# Minibinder variants against the eIF-4F 25 kDa subunit

The target was the eIF-4F 25 kDa subunit from Obtectomera.

Target sequence: MSSTVIESVSSHLPERMKHPLRDEWTFWLLMGDKKNWEDNLEKLTSFSTVEDYWCLYHHMKVPSELKLGQDYMIFKKGIQPMWEDPHNKKGGRWLIMLDRMTSAHMDSIWADTVLILIGATLEHTDDICGVVVNVRDKNKISVWMKTNDSDPVLEVGRKLRKQFKIPYKFNYYKHNSSKSMYSM

Starting binder: MKKKKFIEAFLWKIDGNLYVVAGKNGKEFFYKFSFEDDKPVEEEVEDEEIKEFLRELKEEYKKLL

Backbone model:
């Protein structure tokens, strides 16, 4: 993986010139080619500045270039991208189905969703755990929440709904349920 | 105070560049991040038409709150 190259490019900038993000984030890749799911989960790098994120984005493949079965996952540092993590366990996710979108649309929605989250401009940013793009026969983007309370969940959903103008409903699920808790 | 201090930055990817609107000392600052031959390039946006466009994007975003 190219995390060493990414750190090298970003390290040419003095720390005092970098623009800090509100949170530190960790970028993960699900490889998809190993027998055990956990062996597929690879922690790539962490970032906490605009510059470090932008260098990372510049050097990473966009989701449409990933192999079928792979994921990108960006989660606040200290939160593992799995349902069992205590921060995720009592929450759920907004699910955005992308199966009729072009590759360019998927890549744009992924990039824009990440920018919204790391910019920390959502009212309930403290209830955000992370974001996932699943590259599958039906591509998906999910925004993971640490709570299922209606106020933070619905506000985040409304913002995502208006931001992207996708013609399909967005559904919210508790992590351990297949039944939609909210729809928009 | 138990909440983390945070820095808000409005971020947009436009035509392959990253644009940032951030507040410092009661004033807005506008930045553009790009790459030239894989070298990072950071510059403050000085073009008033671009700054006004970014302000409009920020205001549209804030209306969703």
């Amino acid at each position: 993986m190219s995390s060493t190259v990414i750190e090298s490019v970003s390290s040419h900038l003095p720390e005092r010139m970098k623009h800090p993000l509100r949170d530190e984030w960790t970028f993960w890749l699900l490889m998809g080619d190993k027998k055990n799911w956990e062996d597929n989960l690879e922690k790539l790098t962490s970032f906490s500045t605009v510059e470090d994120y932008w260098c990372l984005y510049h050097h990473m493949k966009v989701p449409s270039e990933l192999k079928l079965g792979q994921d990108y996952m960006i989660f606040k540092k200290g939160i593992q991208p799995m349902w069992e993590d205590p921060h995720n366990k009592k929450g759920g996710r907004w699910l955005i189905m992308l199966d009729r979108m072009t590759s360019a649309h998927m890549d744009s929605i992924w990039a824009d969703t990440v920018l919204i989250l790391i910019g920390a401009t959502l009212e309930h940013t403290d209830d955000i755990c992370g974001v996932v793009v699943n590259v599958r026969d039906k591509n998906k983007i999910s925004v993971w929440m640490k709570t299922n309370d209606s106020d933070p969940v619905l506000e985040v959903g409304r913002k995502l709904r208006k931001q992207f103008k996708i013609p399909y409903k967005f559904n919210y699920y508790k992590h351990n349920s297949s039944k939609s808790m909210y729809s928009m | 105070m138990k909440k983390k201090k945070f820095i808000e930055a409005f971020l947009w990817k436009i035509d392959g560049n990253l644009y940032v609107v951030a507040g410092k000392n009661g004033k807005e600052f506008f930045y553009k991040f790009s790459f030239e031959d894989d070298k990072p390039v950071e510059e403050e946006v000085e073009d008033e038409e671009i700054k006004e466009f970014l302000r409009e994007l920020k205001e549209e975003y804030k209306k969703l709150l």

All structures and outcomes here were computed, and none was measured in an experiment.

## The binder's tail and sheet face

The first variant changed L to W at position 64, in the binder's tail, where leucine rested against target K159 and K162. The mutation was computed to be neutral, so the starting binder remained the template, the best design so far. Tryptophan met the same two lysines, and its larger ring apparently added little.

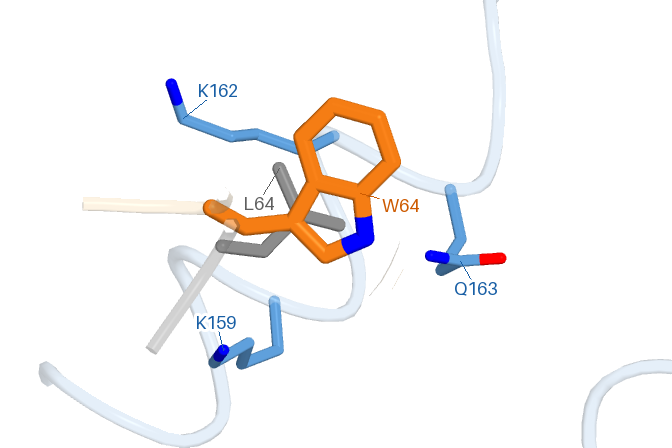
L to W at position 64 beside target K159, K162 and Q163, with the old side chain gray, the new one orange and target residues blue. In every panel, a dashed line is a polar contact in that particular model; the discussion ignores those that don't recur across predictions.

Two mutations in the third strand came together: Y to W at position 31 and F to A at position 35. Y31 had touched target H19, and F35 had lain against target W54, C55 and H58. The pair was computed to be strongly unfavorable. No reliable placement of the binder emerged, and either added bulk at 31 or the missing ring at 35 could have been responsible.

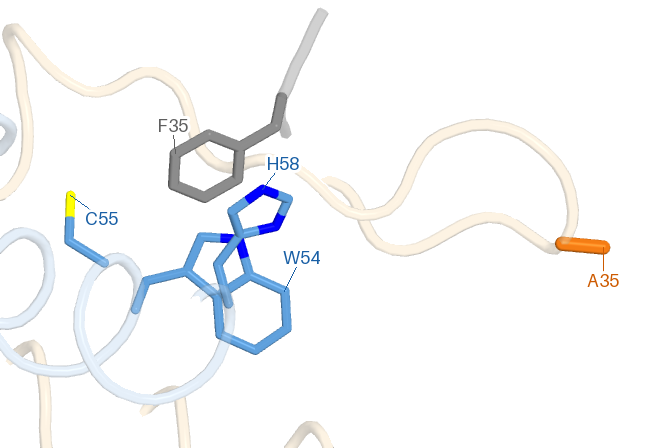
F to A at position 35, overlaid on the template's pose, with target W54, C55 and H58.

In the second strand, L to I at position 18 altered a residue that contacted target W54 and L115. The change was computed to be unfavorable and left the binding geometry uncertain. Isoleucine matches leucine in size but branches nearer the backbone, which suggested that shape mattered here.

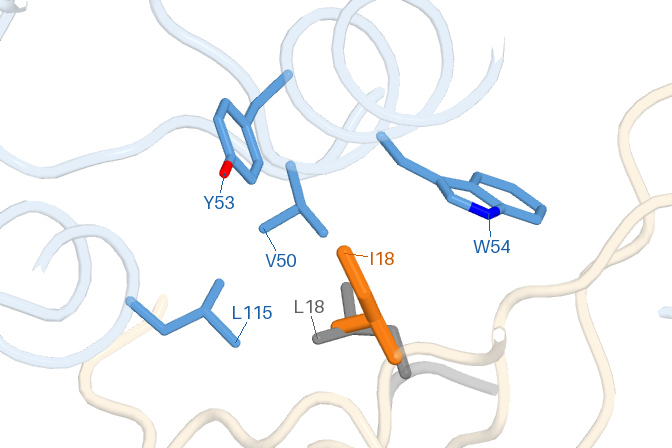
L to I at position 18 among target V50, Y53, W54 and L115.

The next variant combined F to V at position 10 with F to Q at position 35. The first ring had touched target T121, and the second target W54, C55 and H58. The computed effect was unfavorable, with no dependable pose. Lost aromatic packing was a plausible cause, at either site or both.

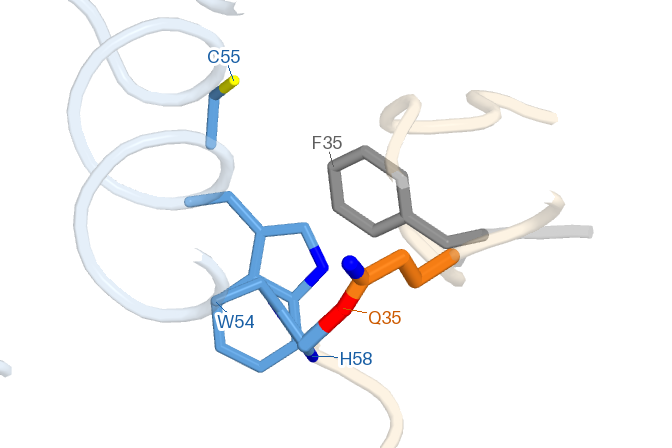
F to Q at position 35 with target W54, C55 and H58.

## Around target G119 and H19

A to E at position 9 fell in the first strand, where the alanine backbone formed a hydrogen bond with that of target G119. This was computed to be favorable, and the variant became the template. The backbone bond persisted while contacts shifted elsewhere. Binder F33 traded packing on target W54 for H19, binder S34 gained a backbone hydrogen bond to W54, and binder F35 reached target H59. Binder F6 and D38 let go of target R22 and H58, respectively. The glutamate itself made no new contact that explained the gain.

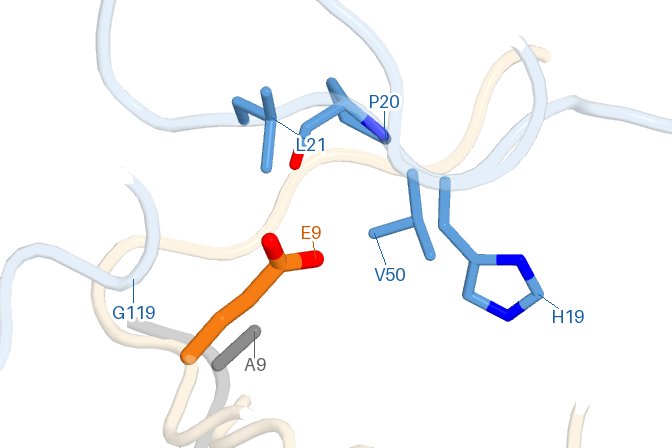
A to E at position 9 near target H19, P20, L21, V50 and G119.

E to F at position 42 replaced a fourth-strand glutamate that formed a salt bridge with target R16 and a hydrogen bond with H19, while lying near the like-charged target E51. The mutation was computed to be highly unfavorable, and the binder could not be placed with confidence. The polar bonds probably outweighed any relief from repulsion.

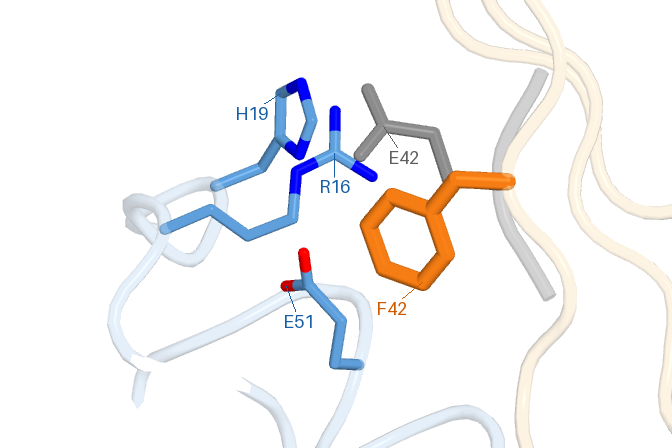
E to F at position 42, overlaid on the template's pose, with target R16, H19 and E51.

Another variant carried M to Y at position 1, D to Y at position 38 and E to V at position 42. M1 had no steady partner, D38 hydrogen-bonded to target H59, and E42 engaged target R16 and H19. Together they were computed to be strongly unfavorable, giving no settled complex. This fitted a need for E42, although the other mutations may have contributed.

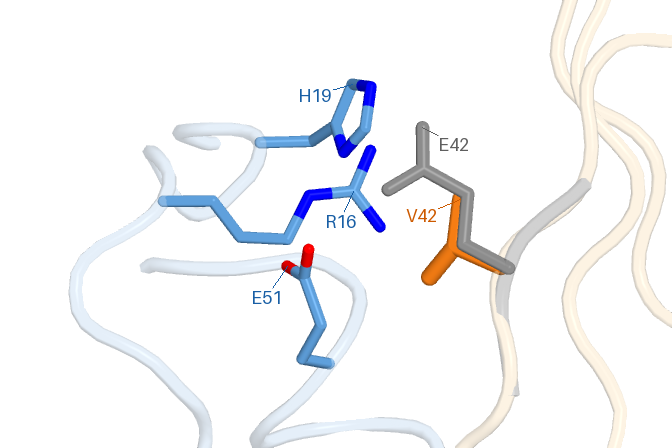
E to V at position 42, overlaid on the template's pose, with target R16, H19 and E51.

In the binder's N-terminal loop, F to Y at position 6 added a hydroxyl to a ring that leaned on target P20. The computed effect was strongly favorable, and this variant took over as the template. Y6 lay against target R22 and T125 and hydrogen-bonded to the backbone of target A120 and L122, so the hydroxyl probably supplied an anchor that phenylalanine could not. Elsewhere, binder I7 picked up target P20, and binder Y61 gained a hydrogen bond to target T121.

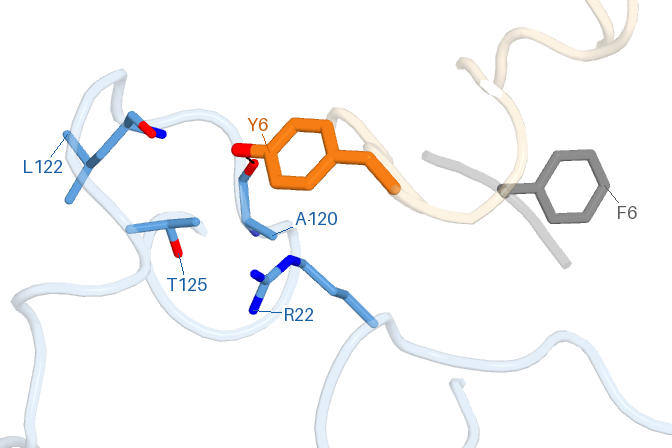
F to Y at position 6, the old binder overlaid on the new pose, with target R22, A120, L122 and T125.

K to E at position 4 was paired with I to D at position 7. K4 had no lasting contact, whereas I7 touched target P20 and R22. This combination was computed to be very unfavorable and yielded no trustworthy pose. Lost packing might have contributed, as might the crowding of negative charge near binder E8 and E9.

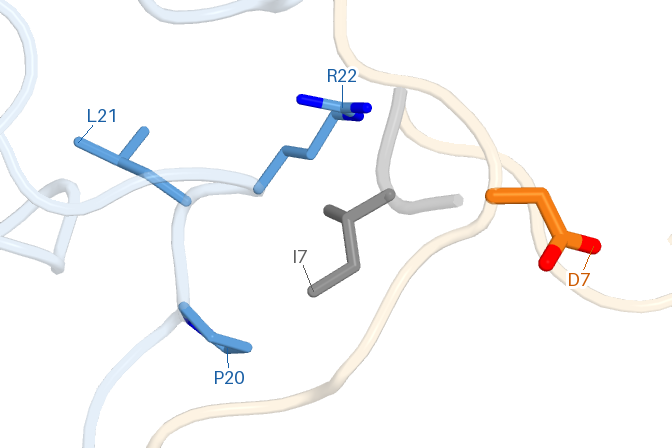
I to D at position 7, overlaid on the template's pose, with target P20, L21 and R22.

I to D at position 7 was then paired with E to I at position 9, altering the residue against target P20 and R22 and the one backbone-bonded to target G119. The variant was computed to be favorable, and both mutations entered the template. D7 had no stable partner, I9 packed against G119, and binder Y6 left R22 and gained a hydrogen bond to target H19. Glycine leaves backbone exposed for a nonpolar side chain to cover, which may have suited I9. Removing E9 may also have made the charge of D7 easier to accommodate.

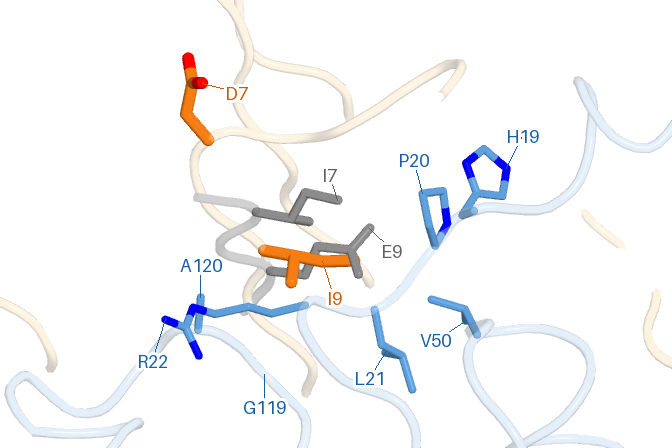
E to I at position 9 and I to D at position 7, with target H19 through R22, V50, G119 and A120.

## The binder's loops and helix

Three mutations followed: K to E at position 4, D to G at position 38 and Y to M at position 61. K4 lacked a steady contact, D38 bonded to target H59, and Y61 in the helix packed and hydrogen-bonded with target T121 and K159. Computed to be favorable, the set became the new template. E4 only grazed target P20, G38 hardly reached H59, and M61 kept just the backbone bond to K159. Binder K5 gained a hydrogen bond to the backbone of target R22, but the contacts did not clearly account for the improvement.

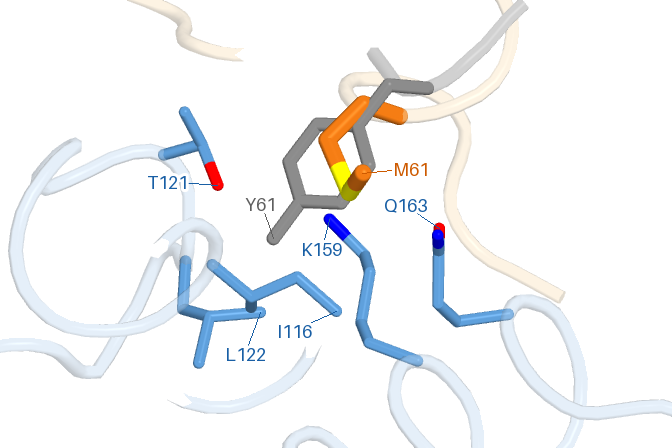
Y to M at position 61 near target I116, T121, L122, K159 and Q163.

K to L at position 2 came with L to P at position 18 and F to Y at position 35. K2 had hydrogen-bonded to target S48 and touched T49, L18 had met target Y53, W54 and L115, and F35 had covered target W54, C55 and H58. The result was computed to be strongly unfavorable, with the pose unresolved. Proline lacks the backbone NH used in strand pairing, making it a likely but unproven cause.

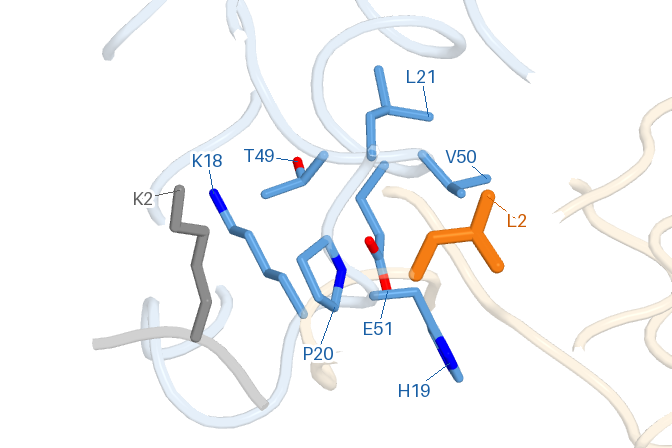
K to L at position 2, overlaid on the template's pose, with target K18 through L21 and T49 through E51.

## The surfaces around target W54, T121 and P20

L to R at position 18, on its own, replaced the leucine lying against target Y53, W54 and L115. It was computed to be highly unfavorable. No convincing arrangement was predicted, probably because a long, charged side chain suited this largely nonpolar patch poorly.

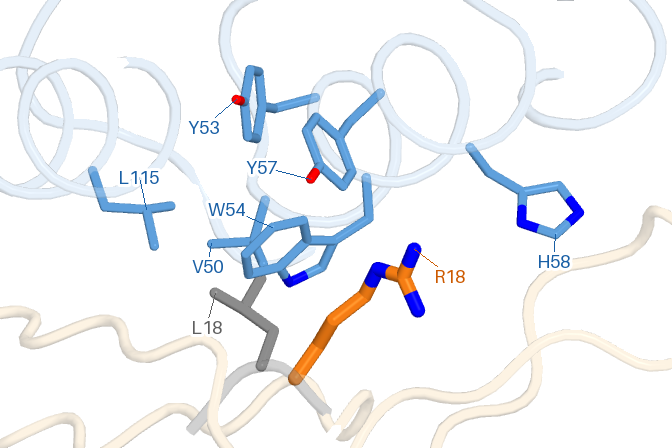
L to R at position 18 among target V50, Y53, W54, Y57, H58 and L115.

E to K at position 4 accompanied F to Q at position 10. E4 had brushed target P20, and F10 had rested on target T121. The two were computed to be unfavorable. Both new residues kept those contacts, but binder K5 lost its packing on P20 and its bond to the backbone of target R22. The charge reversal may have shifted the loop, or glutamine may have covered T121 less well.

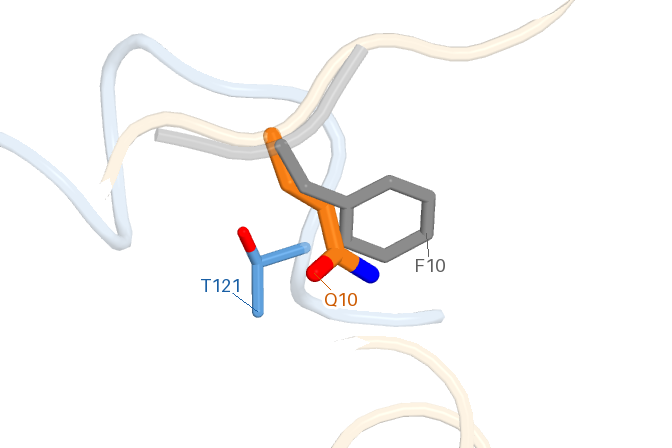
F to Q at position 10 beside target T121.

One variant joined L to V at position 11, F to Q at position 35 and L to I at position 65. L11 had contacted target V50 and L115, F35 had sat on target W54, C55 and H58, and L65 had skimmed target K162. The computed outcome was strongly unfavorable, and the new contacts could not be read reliably. Thinning the nonpolar face at both 11 and 35 was a reasonable explanation.

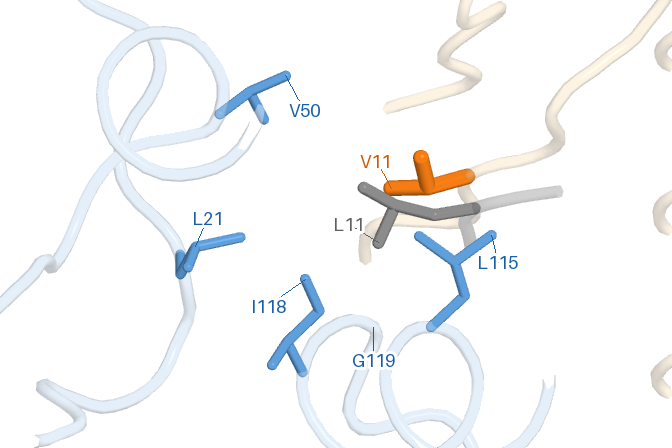
L to V at position 11 with target L21, V50, L115, I118 and G119.

L to F at position 18 put a ring where leucine met target Y53, W54 and L115. This was computed to be very unfavorable. F18 kept those partners and added target Y57, and binder F33 gained packing on W54. However, F33 lost its backbone bond to W54, binder K13 came off the same residue, and the hydrogen bond from binder Y6 to target H19 gave way to packing. The larger ring seemed to displace its neighbors.

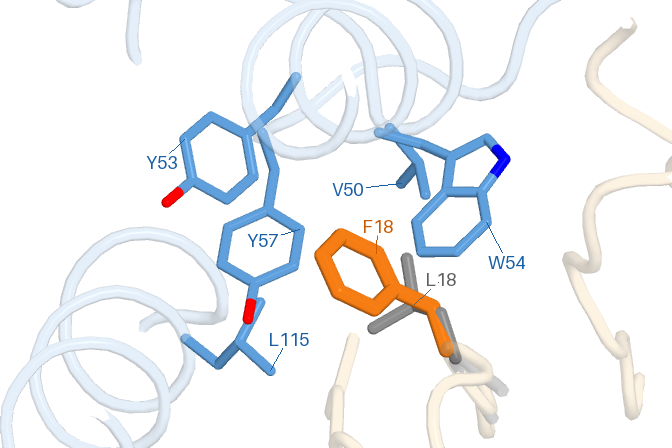
L to F at position 18 among target V50, Y53, W54, Y57 and L115.

K to Q at position 3, W to F at position 12 and P to L at position 40 were made together. K3 had touched target M17 and H19 and paired backbones with K18, W12 had scarcely reached target L115, and P40 had lain on target E51, W54 and C55. The combination was computed to be unfavorable. Q3 moved to target R16 and P20, F12 stayed marginal, and L40 lost W54. The backbone bonds from binder F33 and S34 to W54 also disappeared, suggesting a shift of the sheet that could not be assigned to one mutation.

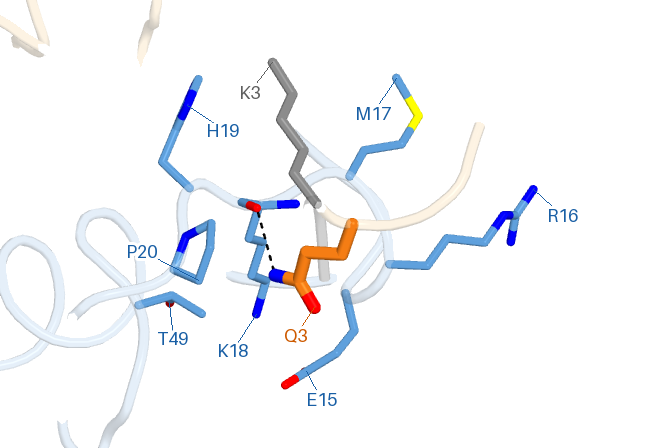
K to Q at position 3 with target E15 through P20 and T49.

F to V at position 35 shortened the side chain that spanned target W54, C55 and H58. The mutation was computed to be unfavorable. Valine still touched W54 and H58 but missed C55, and binder F33 lost its backbone bond to W54. A small branched residue was apparently unable to fill the space the ring had occupied.

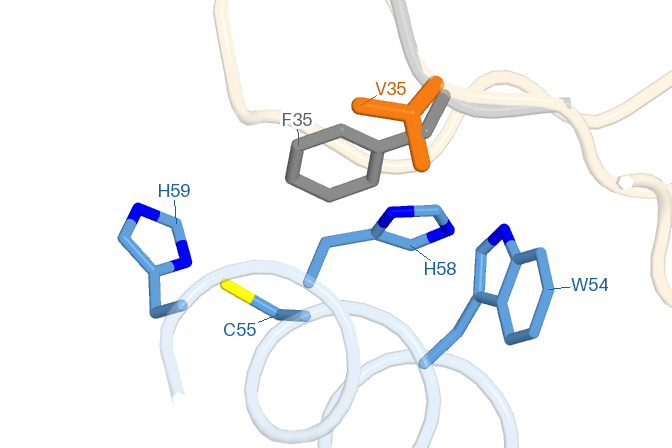
F to V at position 35 with target W54, C55, H58 and H59.

## The whole interface

The best design carried E4, Y6, D7, I9, G38 and M61. Relative to the start, these mutations together were computed to be strongly favorable, and the interface was predicted with confidence.

Final binder: MKKEKYDEIFLWKIDGNLYVVAGKNGKEFFYKFSFEDGKPVEEEVEDEEIKEFLRELKEEMKKLL

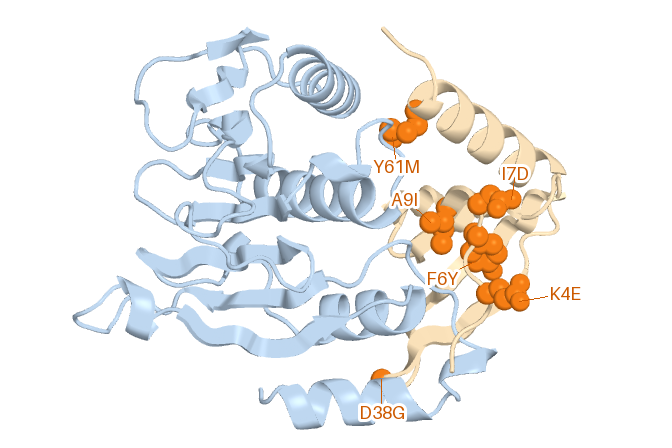
The final complex, with the target pale blue, the binder pale orange and side chains that differ from the start as orange spheres.

The predictions favored a closely fitted nonpolar sheet face over target V50, W54, C55 and L115, supplied by binder L11, L18, F33, F35 and P40. Single mutations gave the clearest guidance: leucine at 18 was preferred to isoleucine, phenylalanine and arginine, and phenylalanine at 35 to valine.

Around target H19, they favored side chains able to hydrogen-bond, namely tyrosine at binder position 6 and glutamate at 42. Isoleucine at 9 against target G119 and phenylalanine at 10 against target T121 had support only from combined mutations.

The changes to avoid were altered shape or charge at 18, a smaller side chain at 35, a nonpolar residue at 42 and, more tentatively, acidic residues at 4, 7 and 9 all at once. Several unfavorable variants also lost the backbone hydrogen bond from binder F33 to target W54, so the predictions appeared to favor keeping it over adding bulk nearby.